# A Nanobody on the Helix and Strand Face of a Roadblock/LAMTOR2 Domain Protein

Target, a Roadblock/LAMTOR2 domain-containing protein from an unclassified Caldivirga: MSKSGLMVRLRELVDSYLRDVGGDVLGIIITNDEGLPIMYRTLIDLDVNAISALYTLAANQLKGLGLKTRLGDVEYMLVSYSGYVLYAERLYGDLTLIAVAGKDASIGIVMYVTGKYAERFNESLRSMKTG

Starting binder, a nanobody: QVQLVESGGGLVQTGGSLRLSCAASGRISSNALIGWFRQAPGKEREFVSSIDLRGGNTFYANSVKGRFTISRDNAKNTVYLQMNSLKAEDTAVYYCAAHEDDLYFVRHPEFYDYWGQGTQVTVSS

Modelled complex:
Amino acid sequence: MSKSGLMVRLRELVDSYLRDVGGDVLGIIITNDEGLPIMYRTLIDLDVNAISALYTLAANQLKGLGLKTRLGDVEYMLVSYSGYVLYAERLYGDLTLIAVAGKDASIGIVMYVTGKYAERFNESLRSMKTG
Amino acid sequence: QVQLVESGGGLVQTGGSLRLSCAASGRISSNALIGWFRQAPGKEREFVSSIDLRGGNTFYANSVKGRFTISRDNAKNTVYLQMNSLKAEDTAVYYCAAHEDDLYFVRHPEFYDYWGQGTQVTVSS
Repeated sequence: MSKSGLMVRLRELVDSYLRDVGGDVLGIIITNDEGLPIMYRTLIDLDVNAISALYTLAANQLKGLGLKTRLGDVEYMLVSYSGYVLYAERLYGDLTLIAVAGKDASIGIVMYVTGKYAERFNESLRSMKTG
Repeated sequence: QVQLVESGGGLVQTGGSLRLSCAASGRISSNALIGWFRQAPGKEREFVSSIDLRGGNTFYANSVKGRFTISRDNAKNTVYLQMNSLKAEDTAVYYCAAHEDDLYFVRHPEFYDYWGQGTQVTVSS
């Protein structure tokens, strides 16, 4: 797939995702398992490096907990801060989609829409790795 | 239309420092991501560092983290790469590149729209 075609598809996907969450998501970051941002779009100023790195450190601790206690793999994380909500969902391979939502966001909608779009993100990102 | 011109390359000894400049002609989007890539002979172009002009987020390849610092001077429409503690492995042609989009792809050269002609950096012992 050409760079132009993949870029158009990913932009349309991100635009559609942000529309479907109804304005509740203020930033989206895709990070790898080392905490390095791969792709992001923010509607407010966010410290993308800190979010990606510190999320990854926390997720690694929870992964370790799941392994040691045999609870299994972490599938998603939801953290409610005083000002924002962070929702993170596992994507294909070693990637994670992190959504930062407003404090009053409809969390059920954020989780549902993000999960629905995760498969579409996976399809496009798998194509990028092979292209 | 944006044109990018690199400067500041040259010959330096191991442990030395260089500062690369990337001057943009024309008006760069306030949302642009400006990056540095390098290519050694026989190798693929690899990511070095980038900075987003809107939020000021900076990114580094692991091989240069702690030694290189990217910064910007918006008044001069210029991005800088300060390279300290240089090693022989840093020898390459360094390219400045611009990604003019608000959906940022940080580390993949295929998403950068504009490229400079490159400046040679040679690190000798």

## The site

The binder addressed two neighbouring surfaces of the target. One was a helix presenting Lys3, Leu6, Met7, Leu10, Arg11 and Val14; the other was an edge of strand running from Ile38 to Thr42, with the loops beside it. The site was largely nonpolar, with positive charge at Lys3, Arg11 and Arg41. CDR3 of the binder covered the helix and much of the strand, while CDR2 reached Tyr40, Thr42 and the segment from Leu46 to Asn49.

The structures and binding effects described here were computed, not measured. Residues are numbered sequentially along each chain. Each candidate carried one mutation and was compared with the parent sequence, meaning the best design up to that point.

## CDR2 beside the strand

The first mutation was aspartate 52 to glutamate. Asp52, in CDR2, hydrogen-bonded to target Tyr40. Predicted affinity annotation for aspartate 52 to glutamate: no departure from the parent sequence, which was kept. Glu52 held the hydrogen bond and also lay against Tyr40, but binder Arg54 lost its hydrogen bond to the backbone of target Thr42. The longer side chain kept the same acidic group, which probably explains the tolerance.

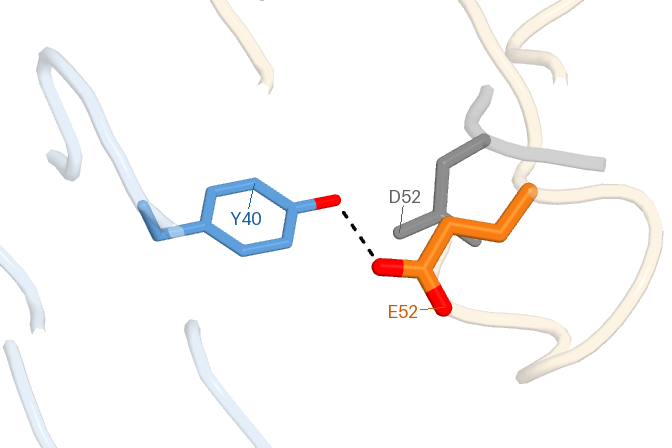
Close-up of aspartate 52 to glutamate beside target Tyr40, with the old side chain in gray, the new one in orange and the target in blue. Dashes in these pictures mark polar contacts in a single prediction; some don't hold up in repeat predictions, and the text doesn't count them.

## The centre of CDR3

The next candidate carried leucine 103 to tyrosine. Leu103 sat in the middle of CDR3, against Met7, Leu10, Arg11 and Val14 of the target helix and Met39 of the strand. For binding to the target, the mutation was predicted to be severely detrimental, and the parent sequence stood. The model gave no reliable placement for Tyr103, so its contacts cannot be described. A larger side chain with a polar hydroxyl may have suited this nonpolar pocket poorly.

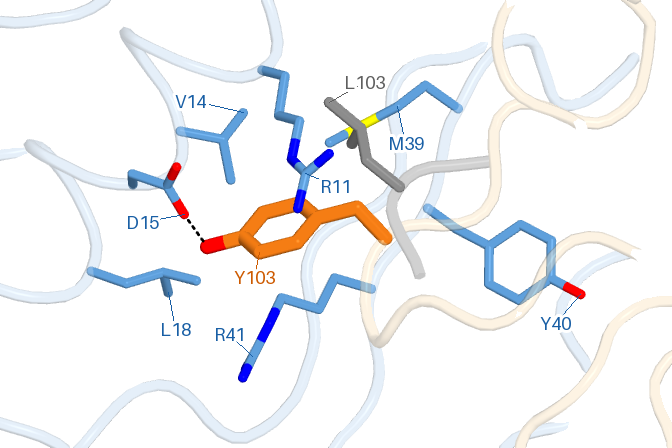
Close-up of leucine 103 to tyrosine, with target residues Arg11, Val14, Asp15, Leu18, Met39, Tyr40 and Arg41.

The same residue was then changed from leucine 103 to glutamine, putting a polar amide where the leucine had met the helix and Met39. Against the parent sequence, the glutamine variant was predicted to lose heavily on affinity, and it was set aside. Again the new side chain had no dependable position. The likely cost was a polar group among mostly nonpolar neighbours.

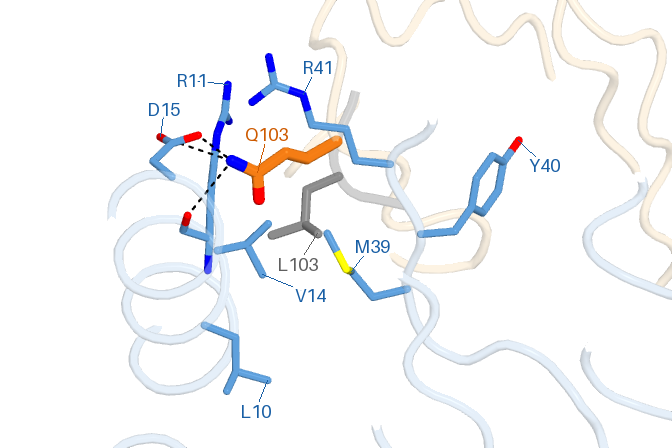
Close-up of leucine 103 to glutamine, with target residues Leu10, Arg11, Val14, Asp15, Met39, Tyr40 and Arg41.

## The rest of the CDR3 surface

Arginine 107 to tyrosine came next. Arg107 lay over target Leu36 and hydrogen-bonded to the backbone of Pro37. Predicted affinity annotation for arginine 107 to tyrosine: a clear improvement over the parent sequence, so Tyr107 was carried forward. The tyrosine gave up both contacts and rested on Ile38, while binder Asp101 and Leu103 lost their contact with Met7. An uncharged aromatic ring may simply have suited this nonpolar stretch better than a charged chain.

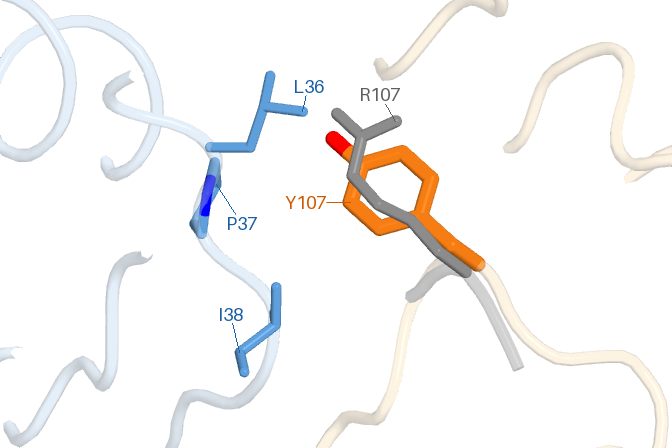
Close-up of arginine 107 to tyrosine, with target residues Leu36, Pro37 and Ile38.

In the new parent, the mutation was phenylalanine 111 to leucine. Phe111, late in CDR3, covered target Leu6 and Met7, and its backbone hydrogen-bonded to Lys3. For binding to the target, the change was predicted to be detrimental, and Phe111 was retained. Leu111 preserved the backbone bond but touched only Lys3. The smaller side chain probably covered less of the helix.

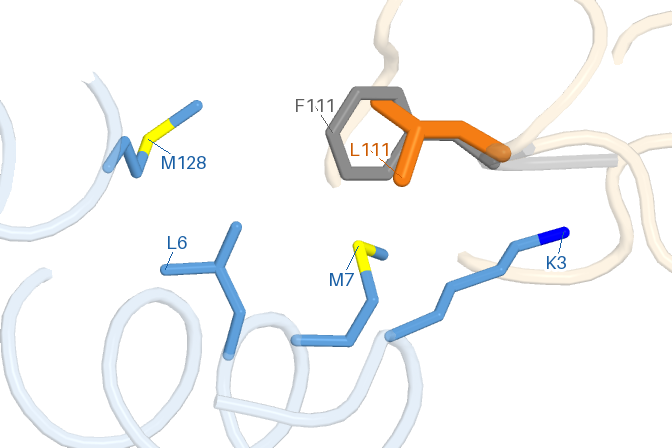
Close-up of phenylalanine 111 to leucine, with target residues Lys3, Leu6, Met7 and Met128.

Phenylalanine 105 to tyrosine followed. Phe105 filled a space bordered by target Met7, Leu10 and Met39. Against the parent sequence, the tyrosine variant was predicted to lose on affinity, and the parent was unchanged. Tyr105 touched the same three residues, so the contacts do not account for the loss. The added hydroxyl, placed among nonpolar side chains, is a plausible cause.

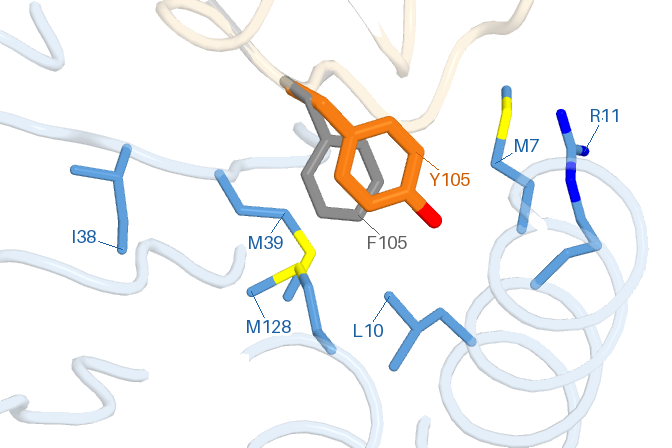
Close-up of phenylalanine 105 to tyrosine, with target residues Met7, Leu10, Arg11, Ile38, Met39 and Met128.

## The acidic residues of CDR3

Aspartate 102 to glutamate kept the charge and lengthened the side chain. Asp102 formed salt bridges with target Arg11 and Arg41. Predicted affinity annotation for aspartate 102 to glutamate: a large decline from the parent sequence, which remained in place. Glu102 lay against Arg41 but formed neither salt bridge. The extra length may have put the acidic group where it could no longer pair well.

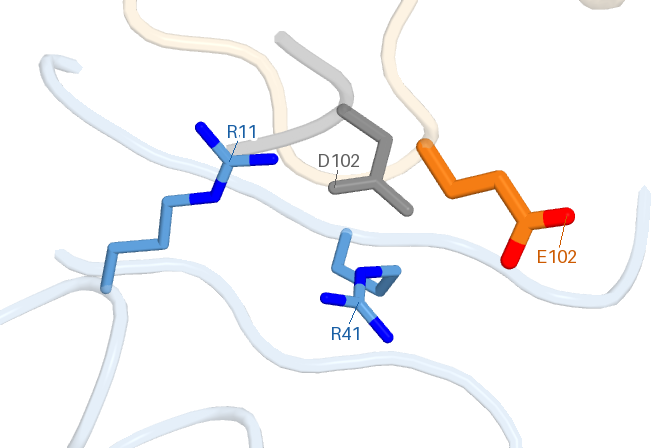
Close-up of aspartate 102 to glutamate, with target residues Arg11 and Arg41.

One position earlier, the mutation was aspartate 101 to tyrosine. Asp101 made a salt bridge with target Arg11. For binding to the target, this was predicted to be detrimental, and Asp101 stayed. Tyr101 rested on Met7 and Arg11, while binder Phe59 lost its contact with Val48. The new aromatic contact probably did not repay the loss of a negative charge beside Arg11.

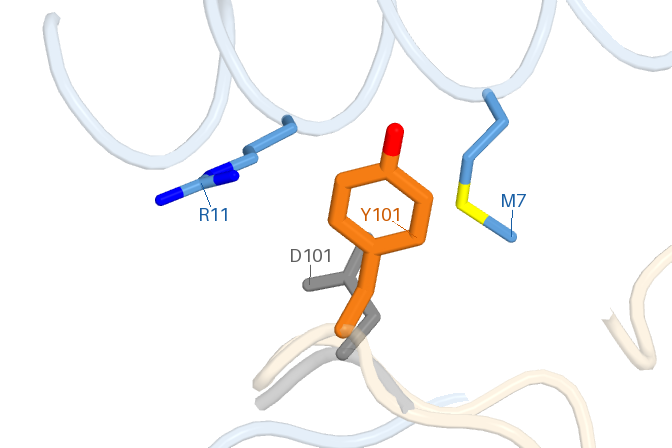
Close-up of aspartate 101 to tyrosine, with target residues Met7 and Arg11.

Aspartate 113 to glutamate was tried near the end of CDR3, where Asp113 formed a salt bridge with target Lys3. Against the parent sequence, the glutamate variant was predicted to tie on affinity, so the parent did not change. Glu113 lost the salt bridge and made only marginal contact with Met7. That pairing with Lys3 therefore seems to have contributed little.

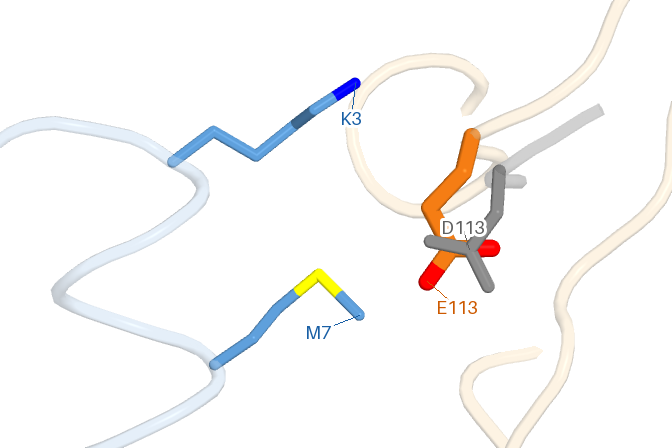
Close-up of aspartate 113 to glutamate, with target residues Lys3 and Met7.

## Position 104 against Tyr40

Tyrosine 104 to asparagine altered a CDR3 residue that paired backbone to backbone with target Tyr40 and lay across its side chain. Predicted affinity annotation for tyrosine 104 to asparagine: a decline from the parent sequence, which was kept. Asn104 retained both contacts and added a hydrogen bond to Tyr40, but the salt bridge between binder Asp102 and target Arg41 disappeared. The short, polar side chain also offered less surface to cover Tyr40, a possible reason for the loss.

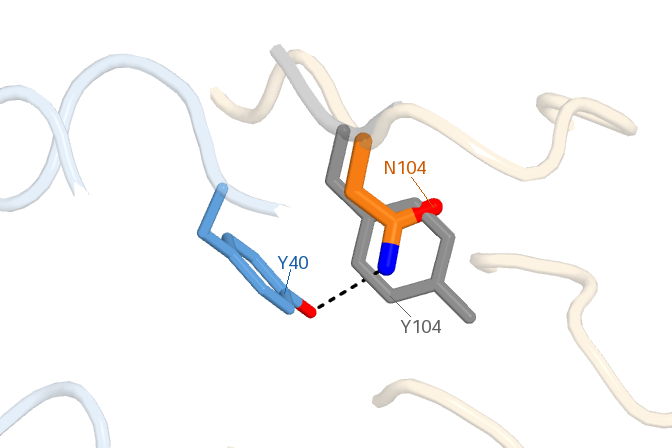
Close-up of tyrosine 104 to asparagine, with target Tyr40.

Tyrosine 104 to lysine was the next candidate, starting from the same backbone pairing and the same packing on Tyr40. For binding to the target, this mutation was predicted to be beneficial, and Lys104 entered the parent sequence. Both contacts with Tyr40 persisted, with no others reported as changed, so the contacts do not explain the gain. Lysine does have a long hydrocarbon chain able to cover an aromatic ring.

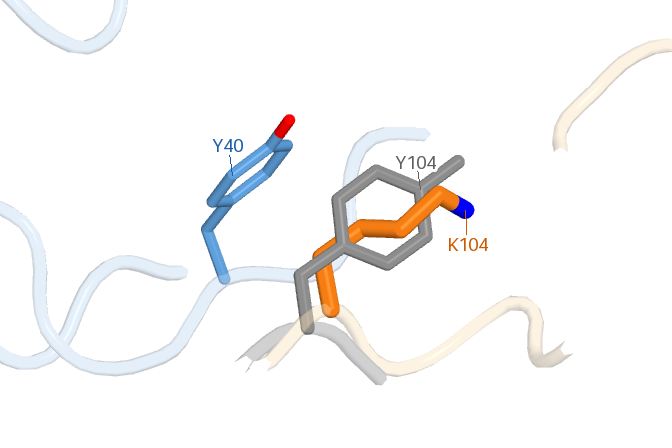
Close-up of tyrosine 104 to lysine, with target Tyr40.

## CDR2 at the Leu46 to Asn49 segment

Asparagine 57 to isoleucine replaced a CDR2 side chain that hydrogen-bonded to the backbone of target Leu46 and Val48 and also packed on Val48. Against the parent sequence, the isoleucine variant was predicted to tie on affinity, and it was not adopted. Ile57 lost those contacts and lay against Asp47. The hydrogen bonds were evidently not decisive in the prediction; greater nonpolar surface may have offset them.

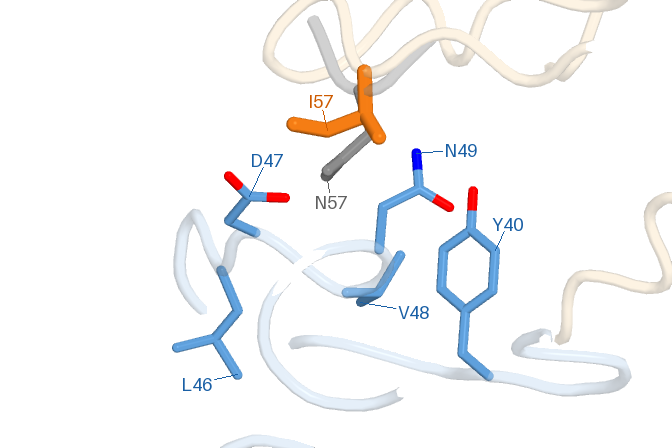
Close-up of asparagine 57 to isoleucine, with target residues Tyr40, Leu46, Asp47, Val48 and Asn49.

## CDR3 between helix and strand

Phenylalanine 105 to valine returned to the side chain bordered by target Met7, Leu10 and Met39. Predicted affinity annotation for phenylalanine 105 to valine: a clear improvement over the parent sequence, and Val105 was carried forward. It kept Met7 and Met39 but not Leu10. Binder His99 and Leu103 gained contact with Met7, and Val106 gained a backbone pairing with Ile38. A smaller nonpolar side chain may have let its neighbours settle closer.

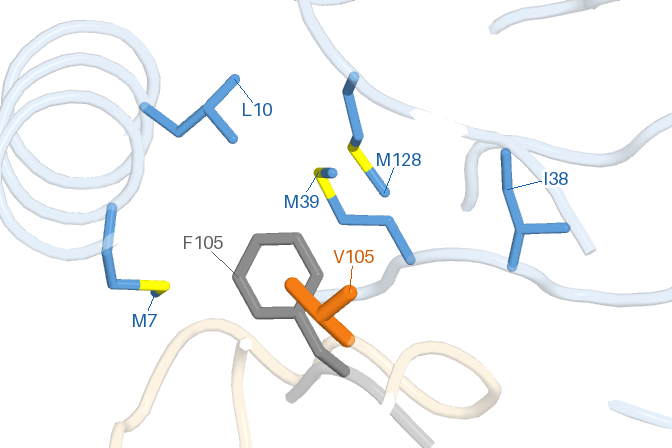
Close-up of phenylalanine 105 to valine, with target residues Met7, Leu10, Ile38, Met39 and Met128.

Histidine 108 to glutamine came next, at a CDR3 residue lying against target Met128. For binding to the target, the mutation was predicted to be neutral, leaving the parent as it was. Gln108 kept Met128 and added a hydrogen bond to the backbone of Lys129. The extra bond brought no predicted gain, perhaps because it lay at the edge of the interface.

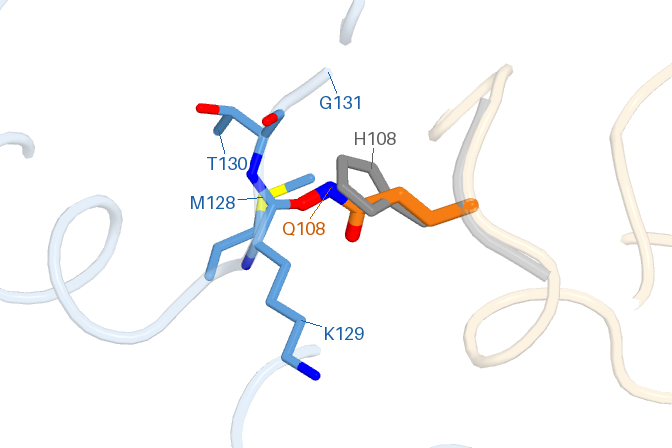
Close-up of histidine 108 to glutamine, with target residues Met128, Lys129, Thr130 and Gly131.

Valine 106 to tyrosine changed a residue that paired with the backbone of target Ile38 and packed on Tyr40. Against the parent sequence, the tyrosine variant was predicted to lose heavily on affinity, and Val106 was retained. Tyr106 instead hydrogen-bonded to the backbone of Pro37. Binder His99 and Leu103 lost Met7, and Tyr107 lost Leu36. The bulkier ring probably could not fit without disturbing the loop.

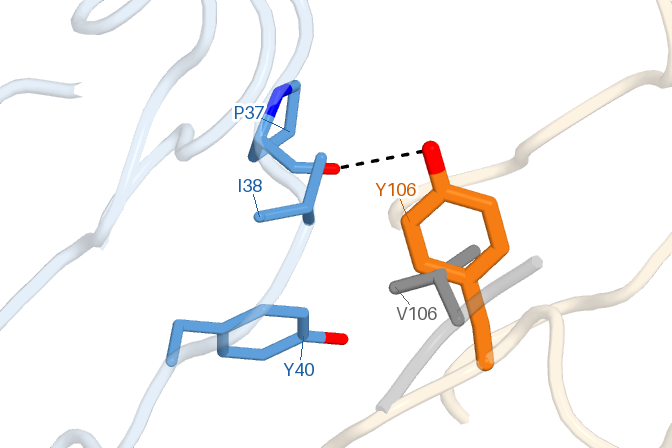
Close-up of valine 106 to tyrosine, with target residues Pro37, Ile38 and Tyr40.

Leucine 103 to aspartate placed a charge where the leucine now touched target Met7, Leu10, Val14 and Met39. Predicted affinity annotation for leucine 103 to aspartate: a large decline from the parent sequence, which was kept. Asp103 formed a salt bridge with Arg41 and touched Arg11 and Val14, but it lay near the like charge of target Asp15. The new salt bridge probably could not make up for the lost nonpolar contact.

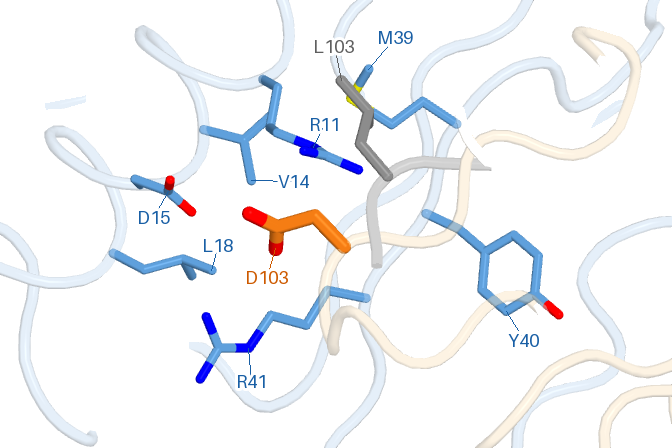
Close-up of leucine 103 to aspartate, with target residues Arg11, Val14, Asp15, Leu18, Met39, Tyr40 and Arg41.

## CDR2 at Thr42

Arginine 54 to leucine removed a CDR2 side chain that hydrogen-bonded to both the backbone and the side chain of target Thr42. For binding to the target, the mutation was predicted to be neutral, and the parent sequence stood. Leu54 held no lasting contact with the target. The arginine's hydrogen bonds therefore appear to have added little, perhaps because they were exposed to water.

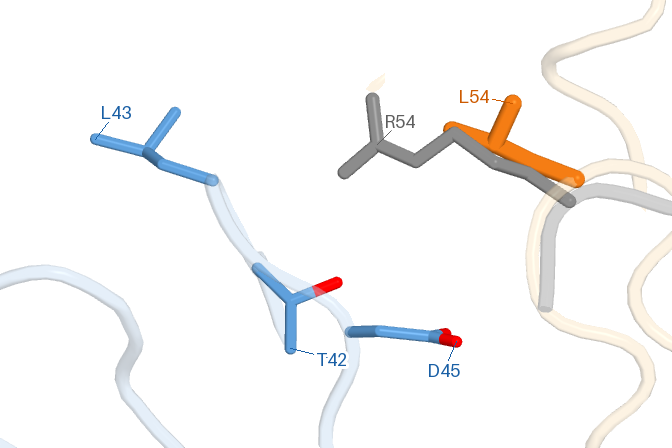
Close-up of arginine 54 to leucine, with target residues Thr42, Leu43 and Asp45.

## The resulting interface

The best design overall carried arginine 107 to tyrosine, tyrosine 104 to lysine and phenylalanine 105 to valine. Its predicted affinity was far better than that of the starting binder, and its modelled interface was confident.

Final binder: QVQLVESGGGLVQTGGSLRLSCAASGRISSNALIGWFRQAPGKEREFVSSIDLRGGNTFYANSVKGRFTISRDNAKNTVYLQMNSLKAEDTAVYYCAAHEDDLKVVYHPEFYDYWGQGTQVTVSS

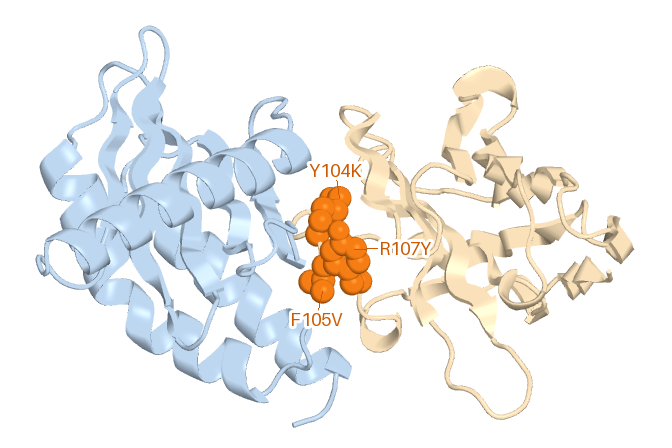
The whole final complex, with the target in pale blue, the binder in pale orange and the side chains that differ from the start as orange spheres.

## What this target wants from a binder

The predictions favor a CDR3 with a compact, nonpolar core. Position 103 should stay leucine, facing Met7, Leu10, Val14 and Met39; tyrosine, glutamine and aspartate were all heavily penalized there. Position 105 also calls for a nonpolar side chain, with valine preferred to phenylalanine and phenylalanine to tyrosine. Position 106 favors valine over bulky tyrosine, and position 111 favors phenylalanine, which covers the helix better than leucine.

Around that core, position 107 favors tyrosine over arginine near Leu36 and Ile38. Position 104 favors lysine over tyrosine, and tyrosine over asparagine, against Tyr40, though the contacts leave lysine's advantage unexplained. Aspartate is favored at 101 and 102, near Arg11 and Arg41. At 102 even glutamate was costly, although the final model shows Asp102 packing on Arg41 without a salt bridge, so the reason remains uncertain.

Positions 52, 54, 57, 108 and 113 each tolerated the one replacement tried, which makes them candidates for changes made for other purposes. The predictions advise against polar or charged groups at 103, added bulk at 106, and counting on a new hydrogen bond or salt bridge to repay lost nonpolar contact.